The target is a DUF6891 domain-containing protein from Pseudomonadota.

Target sequence: MNEDEQYIADSIHLWVWSGYYTAEEMHEMVDDILEDGCDEAMLKALIEPELQRKREAQHSWAQQTDCDRLDAVFYQLHEEGICALGNAGYTMSDGFTEVAEAIHQAPDGHYHGYCFYHGQDVERSIQEGGLMLAFGALNDDPDIAMSVARRLVQALEAAGFAVQWDGTRKQRIDVAGFHWQRRS

Starting minibinder: DREERIERLKEQIQQLEQRMKDLLEEIVDVENSDDDDEDDIDEIYDLQNQYELTYHLYAPKLKVYEELLQ

Here is the predicted structure of the unmutated complex.
């Protein structure tokens, strides 16, 4: 397996275990990153066996996973005017795009802040555990940004998460020991 | 009404444009300071994030505003 093929195979593993993508979507995602000299048929054949391994592992997961508890926290934050998005694009820039789109679709004044994790955060969570959350205000008011962060920490701790954060708006919030288990 | 909506949007756009300008100036000021420690890297990162969000709030509003003036 060459370097390009290994990258695609590693990506397939992360896509499967993320819980966000169907087999059909992953076939398309392989097409999007396939390079000349890659064995397309071999790479696509990795998808279904890995999905089967994940399905078997899901039987041993707790009834309510960390992903389930985080989703409940995010739902509550939306009702409080904090735009909370999971798997928001792949990068920080993508995450800001998705926040802006959600704000435009909401009634004026509904949101005052945001938080999110993006696709690279999901990948790191699968590989290493923990989960990094971005946060901020929709304007340039640092007091609002800090209020959002404090509310996010409070909600996460109330849901039973351990949180590490340096107390400044310059660092993201780490949900320490987060165990990525998202059912497909 | 339509004229009131256009005026509110113009004001929002102007505020966002001023925020982007101020953020870029602050980034330059931090980059040019004689304070060359790790705190500058974190401050620039935060300012860049604020700029990025501000731009994404701005660009769709500008597009809508321009369409309304046609």
């Amino acid at each position: 397996m060459n370097e390009d093929e290994q990258y695609i195979a590693d990506s397939i593993h992360l896509w499967v275990w993320s819980g966000y993508y169907t087999a059909e979507e992953m076939h398309e995602m392989v097409d999007d990153i396939l390079e000349d000299g890659c064995d397309e048929a071999m790479l696509k054949a990795l998808i279904e066996p890995e999905l089967q391994r994940k399905r078997e592992a899901q039987h041993s997961w707790a009834q309510q996973t960390d992903c389930d508890r985080l989703d409940a926290v995010f739902y509550q934050l939306h009702e409080e005017g904090i735009c909370a998005l999971g798997n928001a694009g792949y990068t920080m820039s993508d995450g800001f795009t998705e926040v802006a789109e959600a704000i435009h679709q909401a009634p004026d004044g509904h949101y005052h802040g945001y938080c999110f994790y993006h696709g690279q955060d999901v990948e790191r969570s699968i590989q290493e555990g923990g989960l990094m959350l971005a946060f901020g205000a929709l304007n340039d008011d640092p007091d609002i940004a800090m209020s959002v962060a404090r509310r996010l920490v409070q909600a996460l701790e109330a849901a039973g998460f351990a949180v590490q954060w340096d107390g400044t708006r310059k660092q993201r919030i780490d949900v320490a020991g987060f165990h990525w288990q998202r059912r497909s | 009404d339509r004229e009131e909506r256009i005026e509110r949007l113009k004001e929002q756009i102007q505020q966002l444009e001023q925020r982007m300008k101020d953020l870029l100036e602050e980034i330059v000021d931090v980059e040019n300071s004689d304070d060359d420690d790790e705190d500058d890297i974190d401050e620039i990162y935060d300012l860049q994030n604020q700029y990025e969000l501000t731009y994404h709030l701005y660009a769709p509003k500008l597009k809508v505003y321009e369409e309304l003036l046609q």

Every structure and outcome below was predicted by computer, and none was measured in an experiment.

The first design carried D46S in the binder's second helix, where Asp46 formed a salt bridge with the target's loop residue Arg169. Computed binding was essentially unchanged, and the starting design remained the incumbent. Ser46 only grazed Arg169, which suggests that this charge pair contributed little.

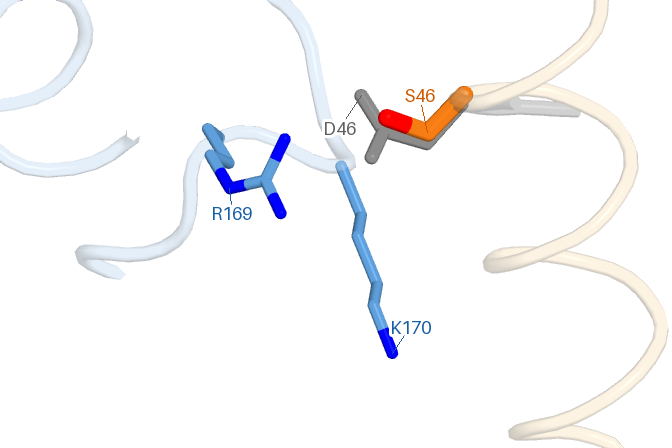
D46S is shown near the target's Arg169 and Lys170, with the old side chain gray, the new one orange and target residues blue. Dashes in these pictures mark polar contacts in a single prediction; only those that persist from model to model count as bonds in the text.

E52A replaced a second-helix glutamate that hydrogen-bonded to the target's Ser93 and lay against both Ser93 and Phe96. The design ranked lower and was dropped. It could not be placed reliably on the target, but alanine has neither a hydrogen-bonding group nor much reach, so it probably gave up both the polar contact and the packing.

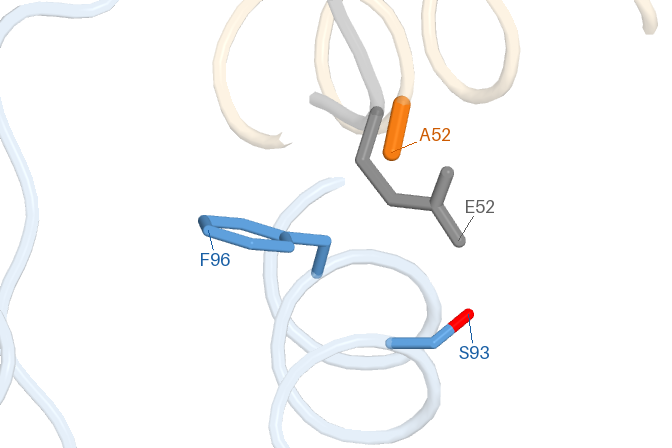
E52A is shown beside the target's Ser93 and Phe96.

One helical turn along, H56K replaced a histidine that rested on the target's Phe96 and Thr97 and hydrogen-bonded to Thr97. The modelled interface improved, making this design the incumbent. Lys56 kept those contacts and added hydrogen bonds to the side chain and backbone of the target's Ser93. A long, flexible chain with a polar tip may follow this helical surface better than a rigid ring.

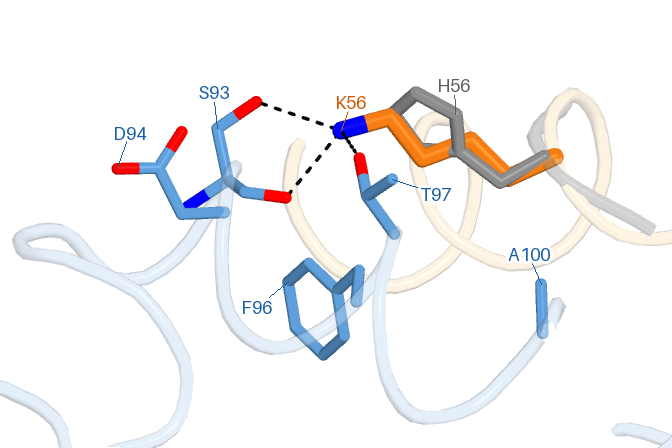
H56K is shown with the target's Ser93, Asp94, Phe96, Thr97 and Ala100.

R8F/L53Y/K61R touched both binder helices. Arg8, in the first, brushed the target's Asp108, while in the second Leu53 sat against the target's Phe96 and Tyr114, and Lys61 against its His104. Predicted affinity decreased sharply, and the design was discarded. No dependable pose emerged. Tyrosine may be too bulky for the hydrophobic site that held leucine, although the other replacements could share the blame.

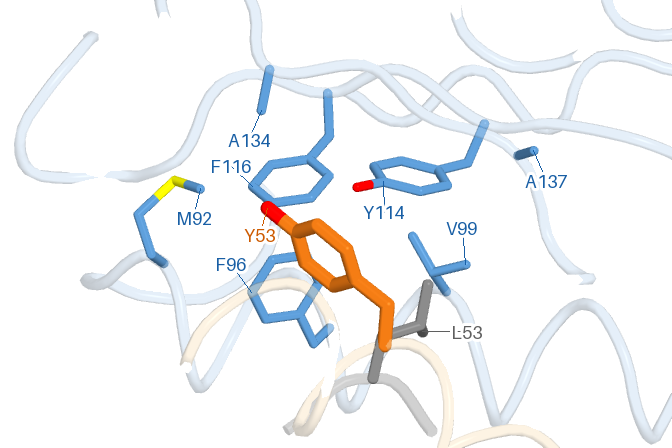
L53Y, laid onto the earlier design's pose, is shown among target residues including Phe96, Val99 and Tyr114.

In Y45F/E52K/L53Q, the outgoing Tyr45 had only glancing contact with the target's Met92, Glu52 engaged its Ser93 and Phe96, and Leu53 its Phe96 and Tyr114. This design ranked far below the incumbent. Its binding mode was uncertain. Reversing the charge at position 52 and putting a polar amide among aromatic rings at 53 are both plausible causes, but their effects were not separated.

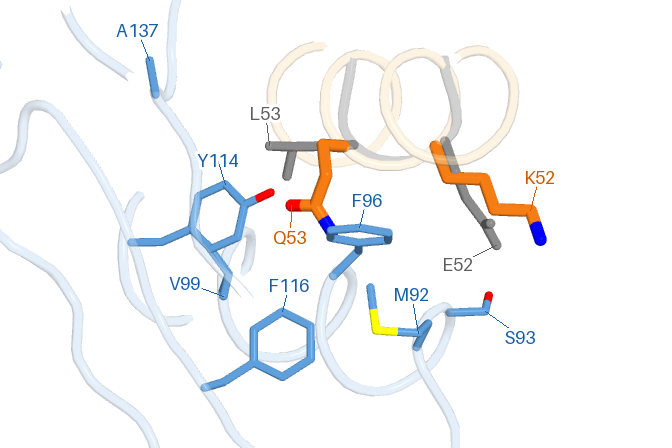
E52K and L53Q, laid onto the earlier design's pose, are shown near target residues including Ser93, Phe96 and Tyr114.

E52D/L53V/K56D replaced the binder residues clustered around the target's Phe96, of which Glu52 also bonded to Ser93, Leu53 touched Tyr114, and Lys56 bonded to Ser93 and Thr97. Computed binding went down steeply, and the incumbent stayed. Again there was no trustworthy pose. All the new side chains were shorter, so together they may have failed to reach the target. Aspartate and valine also favor helices less than the residues they replaced.

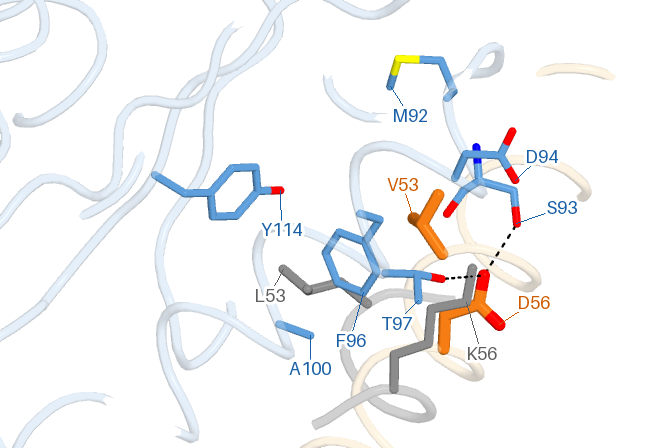
K56D and L53V are shown with target residues including Ser93, Phe96, Thr97 and Tyr114.

Q50H replaced a second-helix glutamine that leaned on the target's Asp140 and hydrogen-bonded to its Arg169. The modelled interface deteriorated markedly, so the replacement was not kept. His50 touched and hydrogen-bonded to Asp140 but no longer bonded to Arg169, and the binder's Lys56 lost its bonds to the target's Ser93. The ring may have shifted the helix in this particular setting, though the contacts do not clearly account for so large a drop.

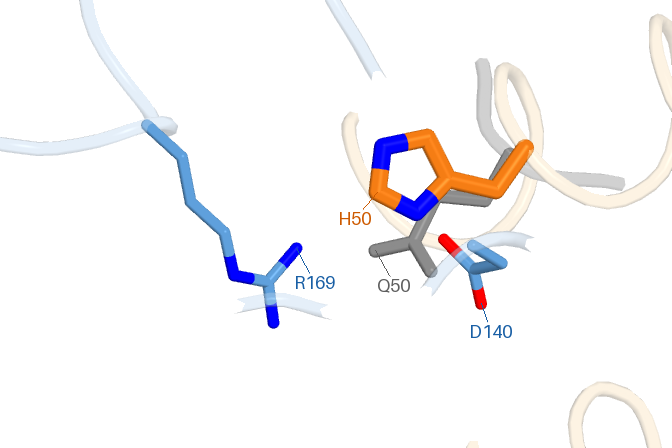
Q50H is shown with the target's Asp140 and Arg169.

D42G, early in the second helix, replaced an aspartate that had only marginal contact with the target's Gln171. Predicted affinity increased greatly, and the design became the incumbent. Gly42 itself just skimmed the target's Lys170, but the binder's Asp46 now packed against Arg169 and its Leu53 against Leu138 of the target. The benefit therefore seems indirect: removing the side chain may have let the helix settle more snugly against the target's loops.

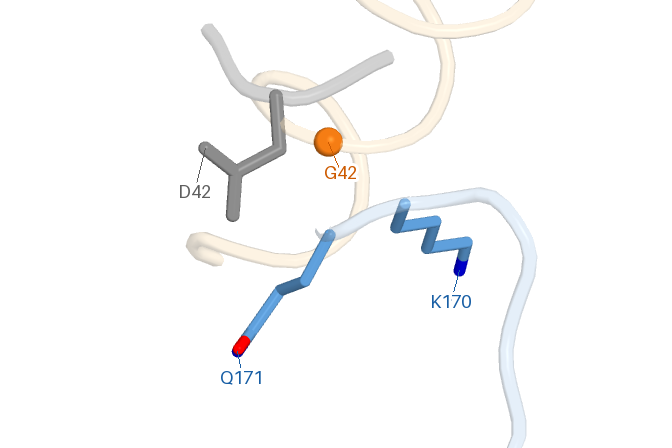
D42G is shown near the target's Lys170 and Gln171.

K56E reversed the charge of the lysine that bonded to the target's Ser93 and Thr97 and lay across Phe96 and Thr97. The ranking hardly moved, and lysine was retained. Glu56 preserved the packing and the Thr97 hydrogen bond without bonding to Ser93. Neither a positive charge nor the Ser93 bonds appeared essential here, so a flexible polar side chain of sufficient length may be what matters.

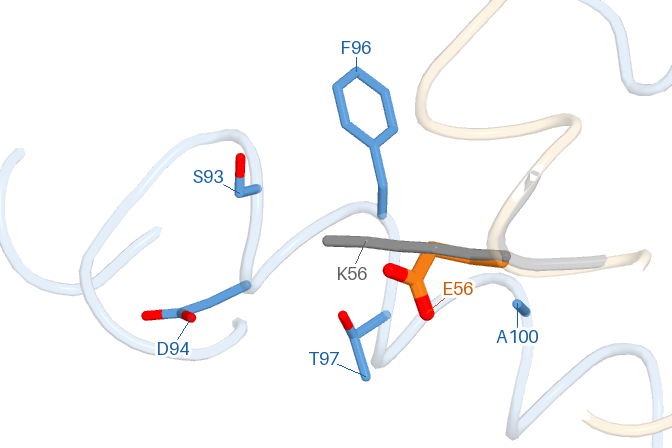
K56E is shown with the target's Ser93, Asp94, Phe96, Thr97 and Ala100.

R19D/E43D/L53M came next. Arg19, in the first helix, lay against the target's Asn139 and Asp140, Glu43 was at the edge of its Lys170, and Leu53 nestled among its Phe96, Val99, Tyr114 and Leu138. Computed binding went down, and the design was set aside. Asp19 made no lasting contact, Asp43 formed a salt bridge with Lys170, and Met53 traded Leu138 for Ala100. The binder's Leu57 picked up Leu138, while its Glu26 came close to the like-charged Asp140. Losing the arginine beside that acidic loop is a likely cause, although R19D was not isolated.

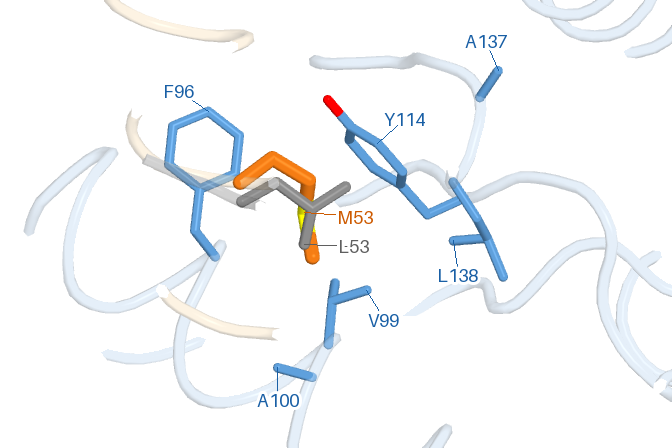
L53M is shown among target residues including Phe96, Val99, Ala100, Tyr114 and Leu138.

Y45W/D46V/P60L spanned the second helix. Tyr45 rested on the target's Lys170, Asp46 packed and formed a salt bridge with its Arg169, and Pro60 had no persistent contact. The design ranked higher and took over as the incumbent. Trp45 lay against the target's Lys170 and Arg172, Val46 against Arg169 and Lys170, and Leu60 against Ala100, Glu101 and His104. The binder also gained salt bridges from Arg19 to Asp140, in place of packing, and from Glu43 to Arg169, plus a hydrogen bond from Gln50 to the backbone of the target's Asn139. Nonpolar groups can cover the aliphatic stems of lysine and arginine, and leucine suits a helix better than proline. Either effect could have helped, but the credit belongs to the set.

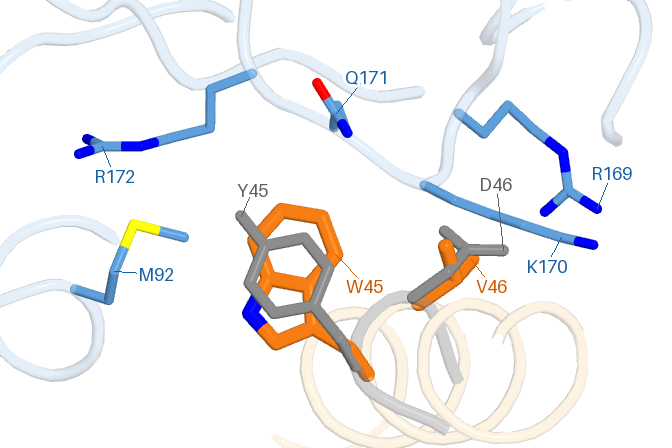
Y45W and D46V are shown with the target's Met92, Arg169, Lys170, Gln171 and Arg172.

E26R replaced a first-helix glutamate that had no regular contact with the target. Predicted affinity held level, and the replacement was not adopted. Arg26 formed a salt bridge with the target's Asp140, but the binder's Arg19 lost its own, so one arginine apparently just substituted for the other. New contacts from the binder's Asp39 to Lys170 and Gln50 to Asp140 brought no net gain.

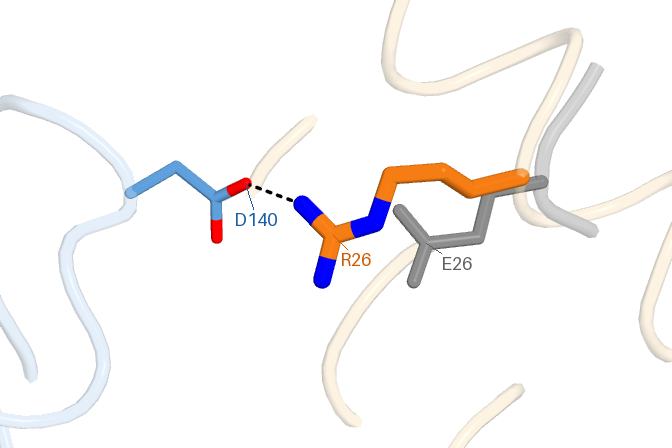
E26R is shown with the target's Asp140.

Q18A/Q50H/Y58W replaced Gln18 and Tyr58, neither steadily touching the target, along with Gln50, which now hydrogen-bonded to the target's Asp140 and the backbone of Asn139. The design ranked alongside the incumbent without displacing it. Ala18 and Trp58 stayed off the interface, while His50 packed and hydrogen-bonded with Asn139 and Asp140. The binder lost its Arg19 salt bridge and Leu23 packing with Asp140, and its Glu26 drew near that acid. Histidine's earlier penalty did not recur, perhaps because Gln50 no longer had an Arg169 bond to lose, though the accompanying replacements may have mattered.

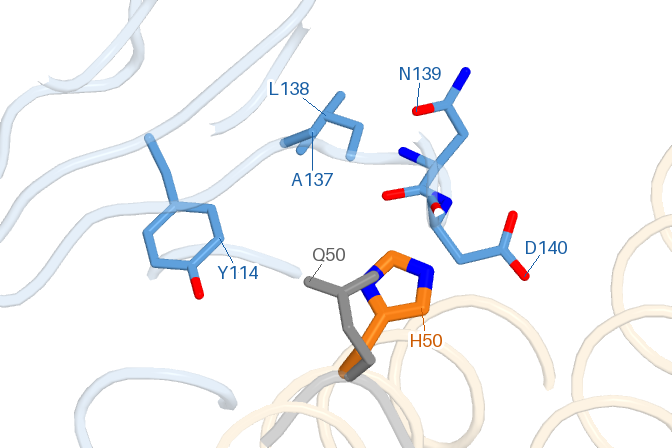
Q50H is shown with the target's Tyr114, Ala137, Leu138, Asn139 and Asp140.

E43D, now alone, shortened the glutamate that formed a salt bridge with the target's Arg169. The modelled interface was about as good as before, and Glu43 stayed. Asp43 paired with the target's Lys170 instead, suggesting that this basic loop can accommodate either acid.

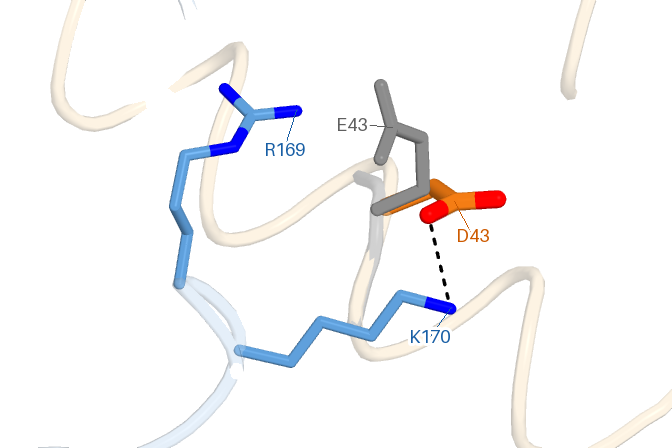
E43D is shown with the target's Arg169 and Lys170.

E11A replaced a first-helix glutamate with no consistent target contact. Computed binding stayed much the same, as did the incumbent. Ala11 was also clear of the target, which probably explains the indifference, and a new backbone hydrogen bond between the binder's Asp39 and the target's Lys170 made no evident difference.

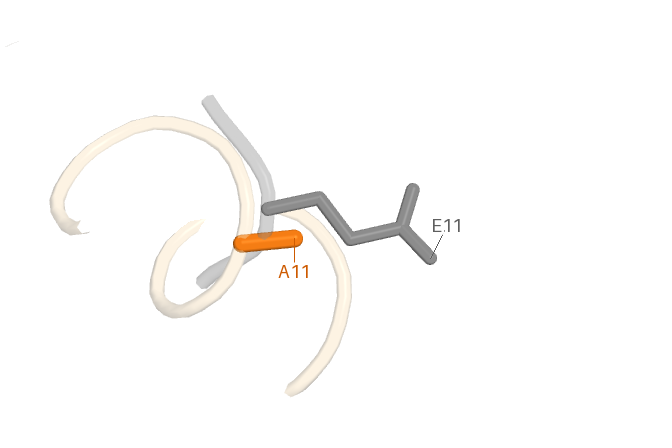
E11A is shown, with no target residue close enough to be drawn.

L53M by itself replaced the leucine then seated against the target's Val99, Ala100, Tyr114 and Leu138. Predicted affinity showed no real change, so leucine remained. Met53 exchanged Leu138 for Phe96, and the binder lost the Glu43 salt bridge to Arg169 and the Gln50 bond to Asn139. A flexible hydrophobic chain of similar size apparently fits this site. Since E43D was also neutral alone, R19D became the stronger suspect for their earlier joint loss, although the background had changed.

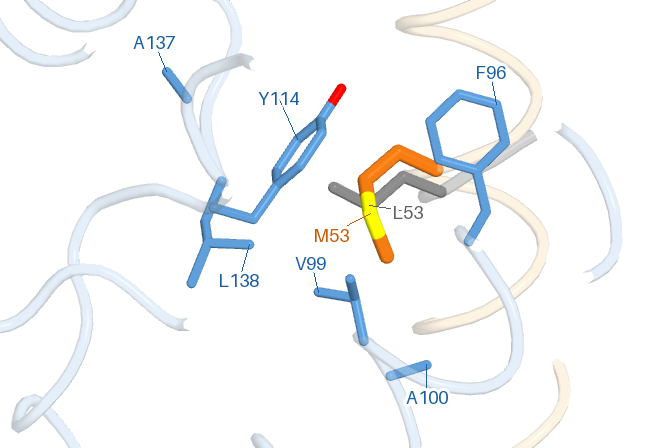
L53M is shown with the target's Phe96, Val99, Ala100, Tyr114, Ala137 and Leu138.

The best design overall combined D42G/Y45W/D46V/H56K/P60L. It ranked far above the start and had a confidently predicted interface.

Final sequence: DREERIERLKEQIQQLEQRMKDLLEEIVDVENSDDDDEDDIGEIWVLQNQYELTYKLYALKLKVYEELLQ

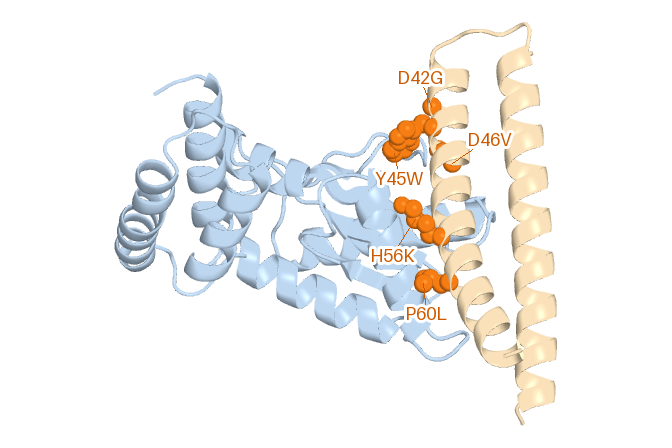
The final complex is shown with the target pale blue, the binder pale orange and the side chains that differ from the start as orange spheres.

The predictions favor a binder helix laid along the target's helix from Ser93 to His104. At its center, binder position 53 suits a medium-sized hydrophobic residue, leucine or methionine, facing the target's Val99, Ala100 and Tyr114. Glutamate is favored at 52 for the target's Ser93 and Phe96, and a long polar residue, lysine or glutamate, at 56 for Phe96 and Thr97. The binder's Leu57 and Leu60 extend the packing toward the target's Ile103 and His104.

At the target's basic loop, Arg169 to Arg172, the predictions favor glycine at binder position 42 and accept either acid at 43. Trp45 and Val46 are supported only as a set with Leu60. Near the target's Asp140, the binder's Arg19 and Gln50 are the safer choices, since histidine at 50 depended on its setting and an extra arginine at 26 added nothing. Alanine at 52 is best avoided. So, on the less direct evidence of combined replacements, are aspartate at 19, lysine at 52, tyrosine or glutamine at 53, and shortening 52, 53 and 56 together.